The target is the alkaline phosphatase synthesis transcriptional regulatory protein PhoP from Syntrophus.

Target sequence: MTQTGKLILVVDDDPNLRLLLAINLEKAGFKTLEASNGVKALQLLQDHKQDPVPDLIVTDAVMPLLDGYGLIREVRSEPAFSRIPLILLTGNDGGQPVENAIRPDSYQKKPFIFSDLLAKVENLLARV

Starting minibinder sequence: MSPEEIARREERLEILYPFLAFALGKIKNSKSEGEKARFRWLWATAKPLVDELEAERAEREAQ

This is the structural model for those sequences.
């Protein structure tokens, strides 16, 4: 209830997973934006017509052009976006130590059940 | 629920129904165990969502 209407940016180069995440999040009461890679995600964040700014970002780690770690670095470097919570979707290499500039607020390993991801989303949105 | 939200959910079902059929085809017929496993995961993500959307539609239509 208190978290409904929040805007979540979903970034994943797999069109099937990206769509399923967006629909599941919408069903849970969130609004969504979608991007197929980190470059398009940054463009959405910077586009004047994408006001309001997303309240949370879910990004895949491995994507063409700008990957998830690169996206985190860019988001953290912009004062307008630096506080947006990020969840990184990882494969087998999830959870390894990274420098603070590219550290997500939470990791979600693949494969996952949607309710686990939703719990992470709700937890991060409740803290902000 | 607004007419726009109802239309959005129906649009989602129109997309999800063919996706479920496609995913089941991959689960049954792919020669790649990795691809089968991936589509089992995607199907398991989509199926409960479709069930919930259908249940909500049925409740709205009973009003």
């Amino acid at each position: 209830m208190t978290q409904t209407g929040k805007l979540i940016l979903v970034v994943d180069d797999d069109p099937n997973l990206r769509l399923l995440l967006a629909i599941n999040l919408e069903k849970a009461g969130f609004k969504t934006l979608e991007a197929s890679n980190g470059v398009k995600a940054l463009q959405l964040l910077q586009d004047h017509k994408q006001d309001p700014v997303p309240d949370l970002i879910v990004t895949d780690a491995v994507m063409p052009l700008l990957d998830g770690y690169g996206l985190i670095r860019e988001v953290r470097s912009e004062p307008a976006f630096s506080r947006i919570p990020l969840i990184l979707l990882t494969g087998n290499d999830g959870g390894q130590p990274v420098e603070n500039a590219i550290r997500p607020d939470s990791y979600q390993k693949k494969p996952f059940i949607f309710s686990d991801l939703l719990a992470k989303v709700e937890n991060l949105l409740a803290r902000v | 629920m607004s007419p726009e939200e109802i239309a959005r959910r129906e649009e989602r079902l129109e997309i999800l129904y063919p996706f479920l059929a496609f995913a089941l085809g991959k689960i049954k017929n792919s020669k790649s165990e990795g691809e089968k496993a991936r589509f089992r995961w995607l199907w398991a993500t989509a199926k409960p969502l479709v069930d919930e959307l259908e249940a909500e539609r049925a409740e709205r239509e009973a009003q």

All structures and changes in binding described here are computed predictions, not measurements.

The first mutant makes the edits Ala46Lys/Leu49Tyr in the starting binder, which serves as the reference until a mutant improves on it. In its second helix, Ala46 rests on target Leu20, and Leu49 lies against target Ile23, Asn24 and Lys27. Predicted binding is much weaker, and no reliable bound arrangement emerges. The larger side chains may crowd the interface, though neither can be blamed individually.

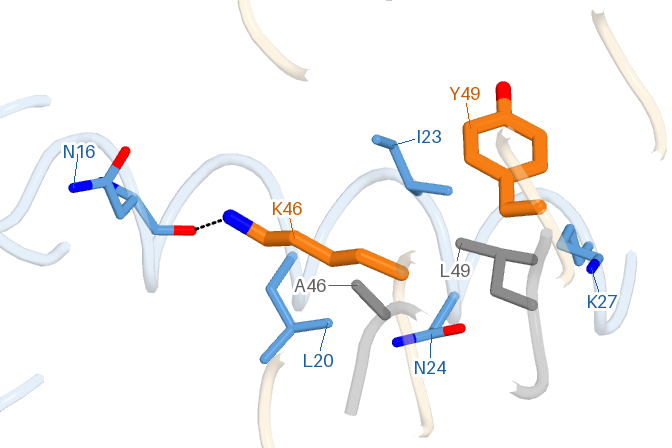
Ala46Lys/Leu49Tyr near target Asn16, Leu20, Ile23, Asn24 and Lys27, with old side chains in gray, new ones in orange and target residues in blue. Only one of the repeated predictions is pictured each time, with dashes for its possible hydrogen bonds; the text follows the consensus of the predictions, so the two can differ.

Ala21Lys changes a first-helix residue that has no lasting contact with the target. Predicted binding is essentially unchanged, and the edit is not kept. Binder Glu52 now leans on target Lys27, but the new lysine finds no steady partner, which probably explains the tolerance.

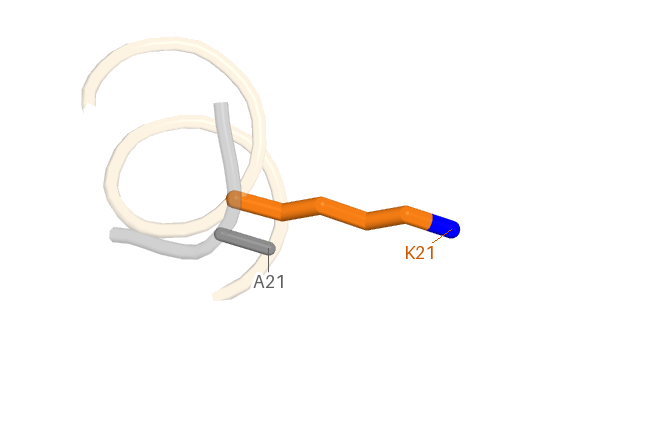
Ala21Lys, with no target residue near enough to show.

Leu16Ala/Phe19Tyr alters two first-helix contacts, Leu16 on target Ile23 and Phe19 on target Asn16 and Leu20. The pair makes predicted binding much weaker and leaves the binder's placement uncertain. Alanine offers less nonpolar surface and tyrosine adds a hydroxyl that may be hard to accommodate, so either could be responsible.

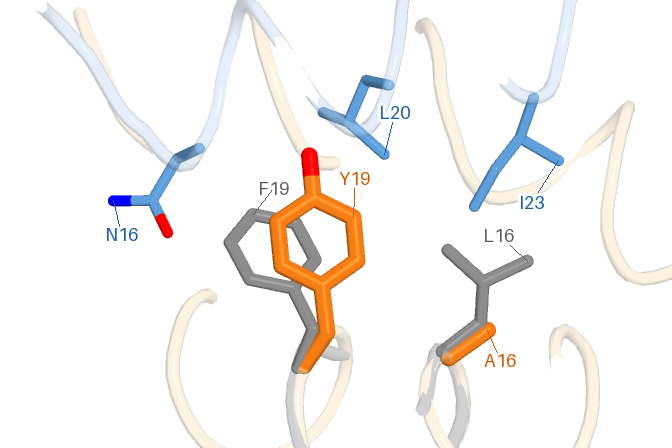
Leu16Ala/Phe19Tyr, laid onto the reference's pose, beside target Asn16, Leu20 and Ile23.

Arg38His replaces a second-helix arginine that forms a salt bridge with Asp14, in a target loop. Predicted binding is stronger, and this mutant becomes the reference. Histidine keeps the same partner through a hydrogen bond. A shorter, less flexible side chain may reach the aspartate while giving up less freedom of movement.

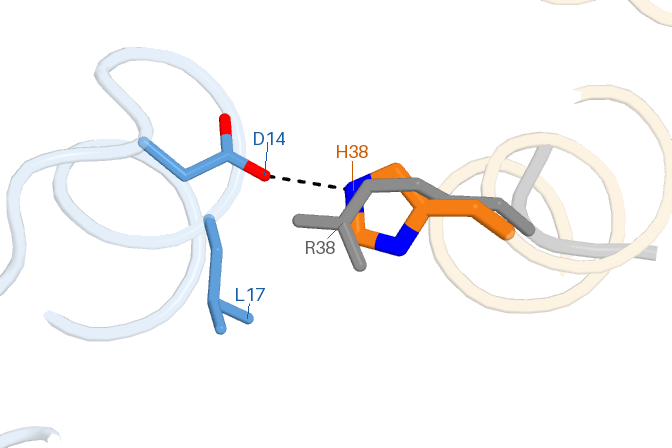
Arg38His beside target Asp14 and Leu17.

Ile6Val trims a first-helix side chain that does not steadily touch the target. Predicted binding stays about level, so the reference stands. Valine is no more involved than isoleucine was, and the missing carbon presumably matters little here.

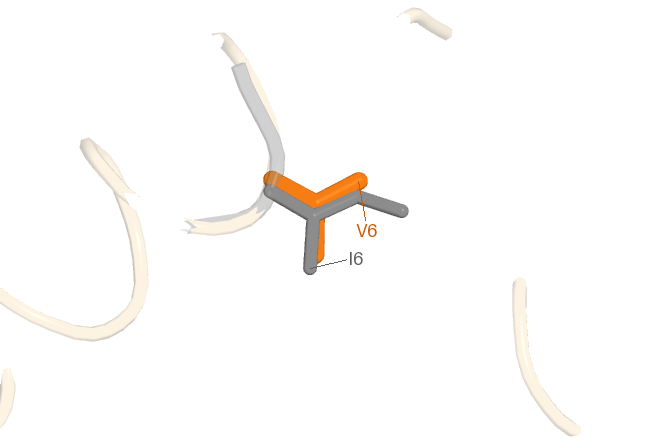
Ile6Val, with no target residue within drawing range.

Phe19Ser exchanges the ring lying on target Asn16 and Leu20 for a small polar group. The result is much weaker predicted binding, without a dependable model of the complex. Serine probably cannot cover the target leucine as the ring does.

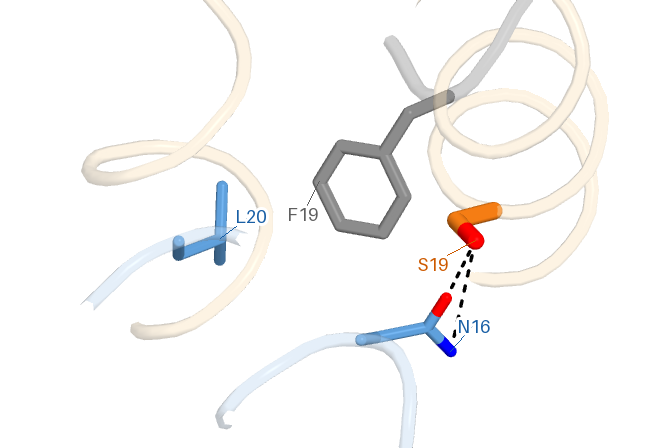
Phe19Ser next to target Asn16 and Leu20.

Phe19Ile puts a branched, nonpolar side chain at that same contact with target Asn16 and Leu20. Predicted binding is again much weaker. Isoleucine still touches both residues, while binder Arg8 loses its salt bridge to target Glu26. Being hydrophobic seems insufficient here, and the size or flat shape of the ring may matter.

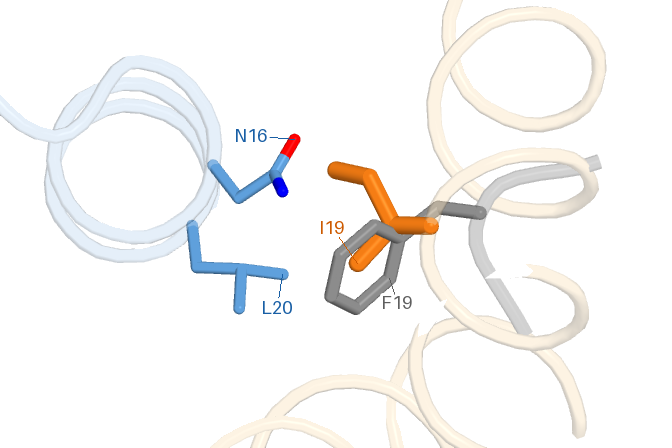
Phe19Ile facing target Asn16 and Leu20.

In the second helix, Leu42Gln changes a leucine nestled against target Leu17 and Leu20. Binding is predicted to be much weaker, and the binder cannot be placed with certainty. A likely cause is that the two target leucines offer no side-chain hydrogen bonds to repay burying an amide.

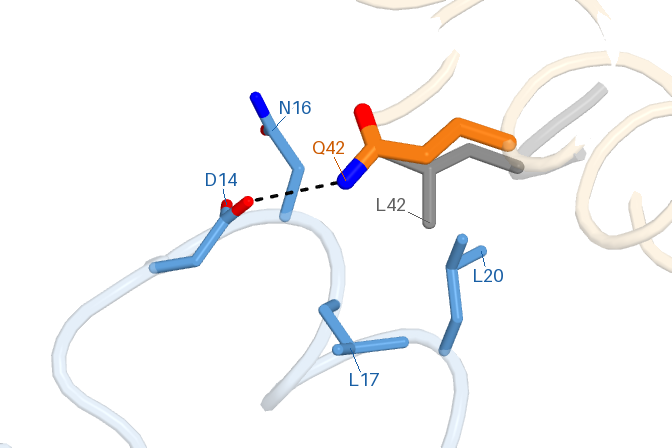
Leu42Gln among target Asp14, Asn16, Leu17 and Leu20.

Glu52Pro replaces a second-helix glutamate that both lies against target Lys27 and pairs with its charge. Predicted binding is weaker. Proline only grazes the lysine, and two other salt bridges disappear, from binder Arg12 to target Glu26 and from binder Glu56 to target Lys27. Besides removing a charge, proline may distort the helix.

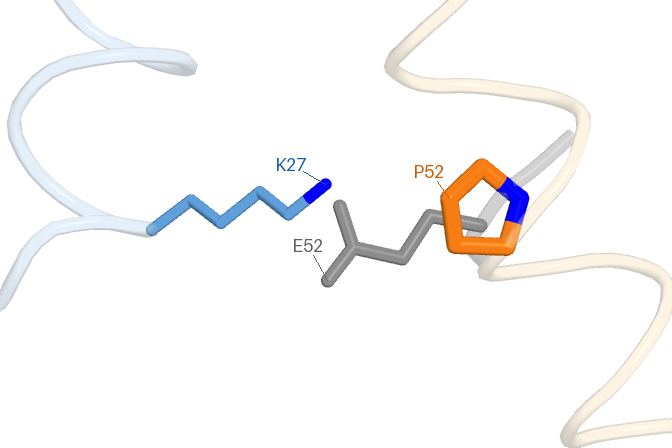
Glu52Pro beside target Lys27.

Arg8Asp/Leu49Met reverses a first-helix charge paired with target Glu26 and changes the leucine on target Ile23, Asn24 and Lys27. Together the edits give weaker predicted binding. Asp8 has no stable contact, and Met49 keeps target Ile23 and Asn24 but not Lys27. Binder Arg12 and Glu56 also lose their salt bridges. Repulsion from target Glu26 and altered packing are both plausible causes.

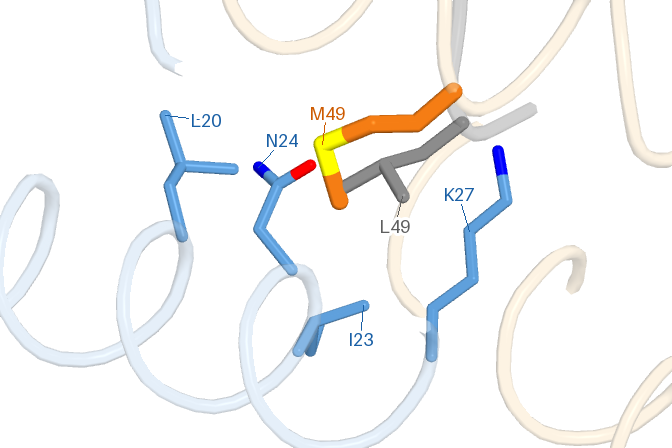
The Leu49Met edit near target Leu20, Ile23, Asn24 and Lys27.

Phe19Leu substitutes another aliphatic residue for the ring on target Asn16 and Leu20. Predicted binding comes out much weaker. Leucine retains both contacts, but the salt bridge from binder Glu56 to target Lys27 is lost. As with isoleucine, touching the same residues apparently does not reproduce the fit of phenylalanine.

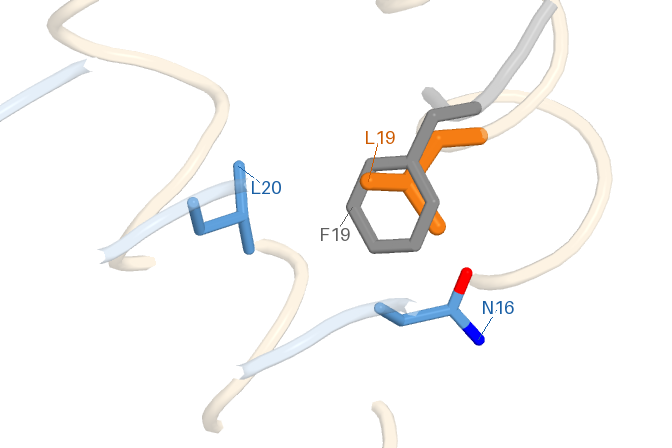
Phe19Leu against target Asn16 and Leu20.

Ala46Ser adds a hydroxyl to the small side chain resting on target Leu20. This makes predicted binding much weaker. Serine still meets the leucine, so the contacts alone do not explain the drop. The position may be too snug and nonpolar for a polar group, which would also fit the mutant containing Ala46Lys.

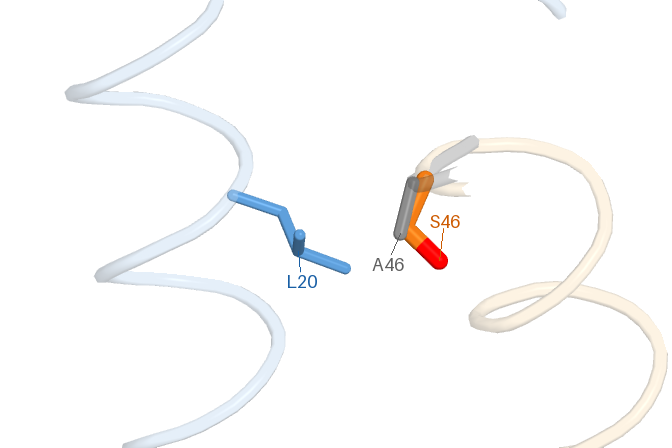
Ala46Ser next to target Leu20.

Phe22Leu/Leu42Ile changes a first-helix ring that just brushes target Asn16, along with the leucine on target Leu17 and Leu20. Predicted binding is much weaker, with no well-defined bound position. Both edits preserve hydrophobicity, which points to shape, either at the interface or within the binder, but their effects cannot be separated.

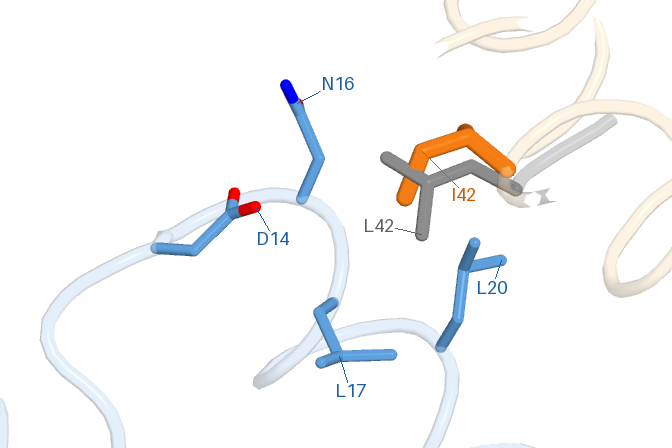
The Leu42Ile edit among target Asp14, Asn16, Leu17 and Leu20.

Ala46Gly/Leu49His edits the alanine on target Leu20 and the leucine on target Ile23, Asn24 and Lys27. Much weaker binding is predicted, and the modelled complex is too uncertain to read contacts from. Glycine may loosen the helix as well as remove a methyl group, while histidine may be too polar beside the target isoleucine.

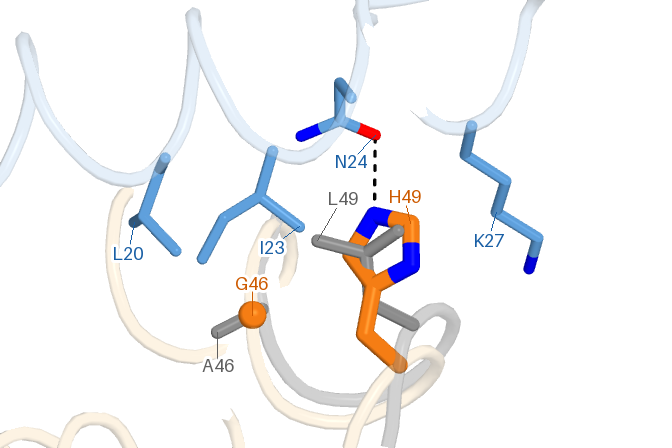
Ala46Gly/Leu49His near target Leu20, Ile23, Asn24 and Lys27.

Arg12Asp/Glu14Gly lies in the first helix, where Arg12 touches target Ile23 and forms a salt bridge with target Glu26, and Glu14 has no steady target partner. Predicted binding becomes stronger, and both edits join Arg38His in the reference. Asp12 stays on target Ile23, and binder Arg9 now rests against target Lys27, but target Glu26 loses its salt bridges to binder positions 8 and 12. These contacts do not readily explain the gain, and neither edit can be credited alone.

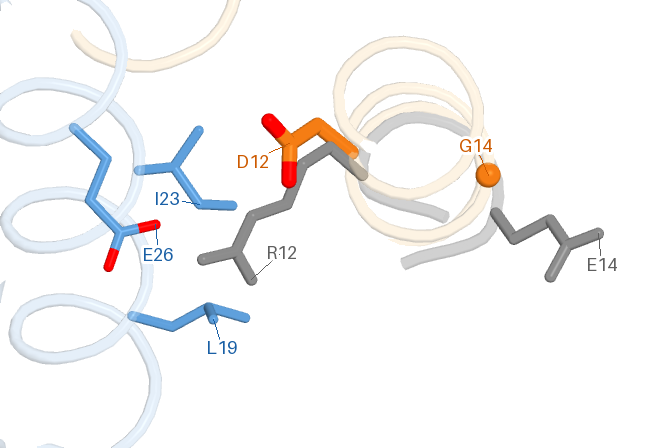
Arg12Asp/Glu14Gly with target Leu19, Ile23 and Glu26.

Phe19Tyr/Glu52Pro changes the ring on target Asn16 and Leu20 and the glutamate paired with target Lys27. Against the new reference, predicted binding is much weaker, and no trustworthy arrangement is found. The proline was already unfavorable by itself, so the share due to tyrosine is unknown.

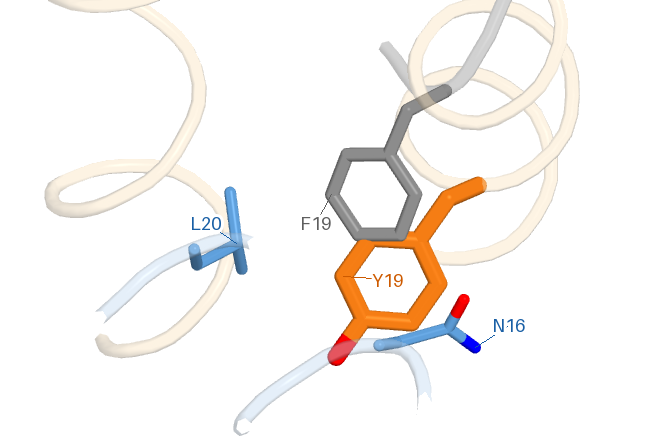
The Phe19Tyr edit beside target Asn16 and Leu20.

Phe19Leu/Phe39Ile replaces two binder rings, Phe19 on target Asn16 and Leu20, and Phe39, which only skims target Asn16 from the second helix. This mutant has much weaker predicted binding and no settled position on the target. The earlier result for Phe19Leu could account for the drop, leaving the role of Phe39 open.

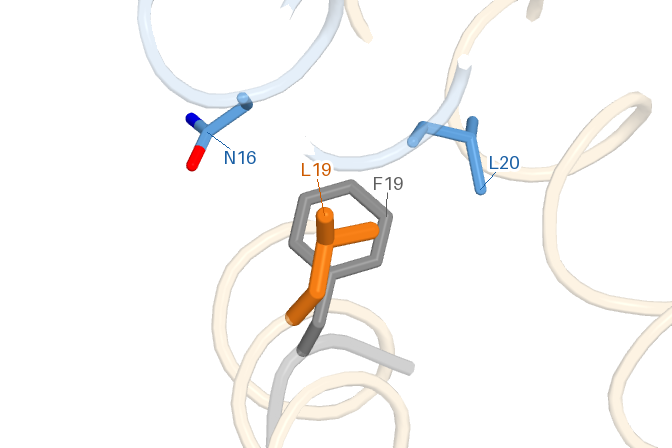
The Phe19Leu edit near target Asn16 and Leu20.

Arg8Lys/Pro48Thr changes one residue in each helix, neither in steady contact with the target in the current reference. Binding is predicted to be stronger, and the pair is carried into the reference. Lys8 forms a salt bridge with target Glu26, while Thr48 has no regular contact. Binder Glu52 no longer lies against target Lys27, though their salt bridge remains. The restored charge pair may help, as may a more regular helix without proline, but neither edit is tested alone.

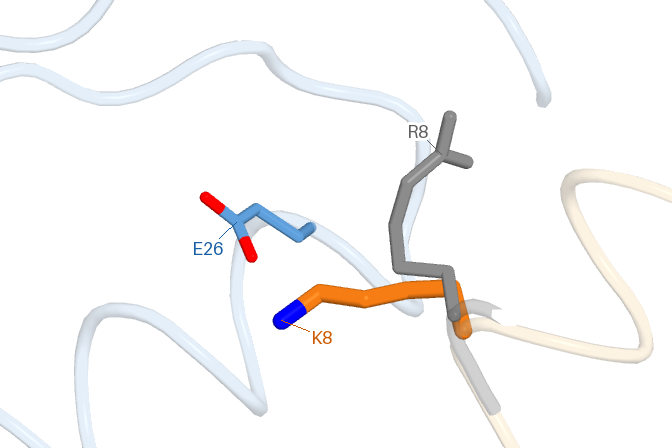
The Arg8Lys edit facing target Glu26.

Leu49Ile moves the branch point of the side chain on target Ile23, Asn24 and Lys27. Predicted binding is about the same, and the reference keeps its leucine. Isoleucine holds on to target Ile23 and Asn24 but not Lys27, suggesting that this position's contact with the lysine is dispensable.

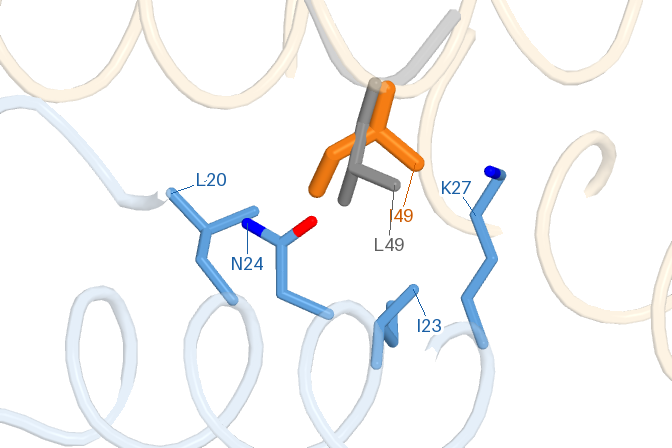
Leu49Ile near target Leu20, Ile23, Asn24 and Lys27.

The best design overall is Arg8Lys/Arg12Asp/Glu14Gly/Arg38His/Pro48Thr. Its predicted binding is much stronger than that of the starting binder, and its interface is modelled with confidence.

Final sequence: MSPEEIAKREEDLGILYPFLAFALGKIKNSKSEGEKAHFRWLWATAKTLVDELEAERAEREAQ

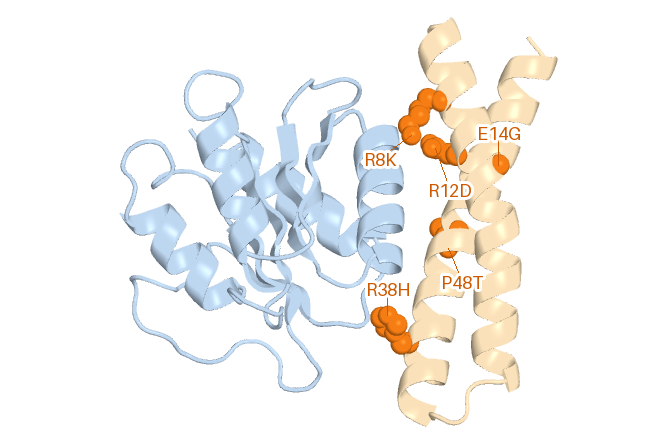
The final complex, with the target in pale blue, the binder in pale orange and side chains that differ from the start as orange spheres.

The predictions favor a binder that closely covers the nonpolar helical patch formed by target Leu17, Leu20 and Ile23. Around target Leu20, this means phenylalanine at binder position 19, leucine at 42 and alanine at 46, each supported by large losses in predicted binding from single edits. Binder Leu16 and Leu49 cover target Ile23, and position 49 accepts isoleucine about as well. Binder Trp41 spans target Leu17 and the loop residues Lys110, Pro111 and Phe112, with a hydrogen bond to the backbone of the last. It is never edited, nor are binder Thr45 on target Leu20 and binder Leu53 on target Lys27, so the case for these three rests on modelled contacts alone.

Around that patch, the predictions favor histidine over arginine at binder position 38, opposite target Asp14. The best design also pairs its Lys8 with target Glu26, and its Glu52 and Glu56 with target Lys27. More salt bridges are not automatically better, since two of the gains in predicted binding come with giving some up. The changes to avoid are polar side chains at binder positions 42 and 46, smaller or aliphatic replacements for Phe19, and proline at position 52.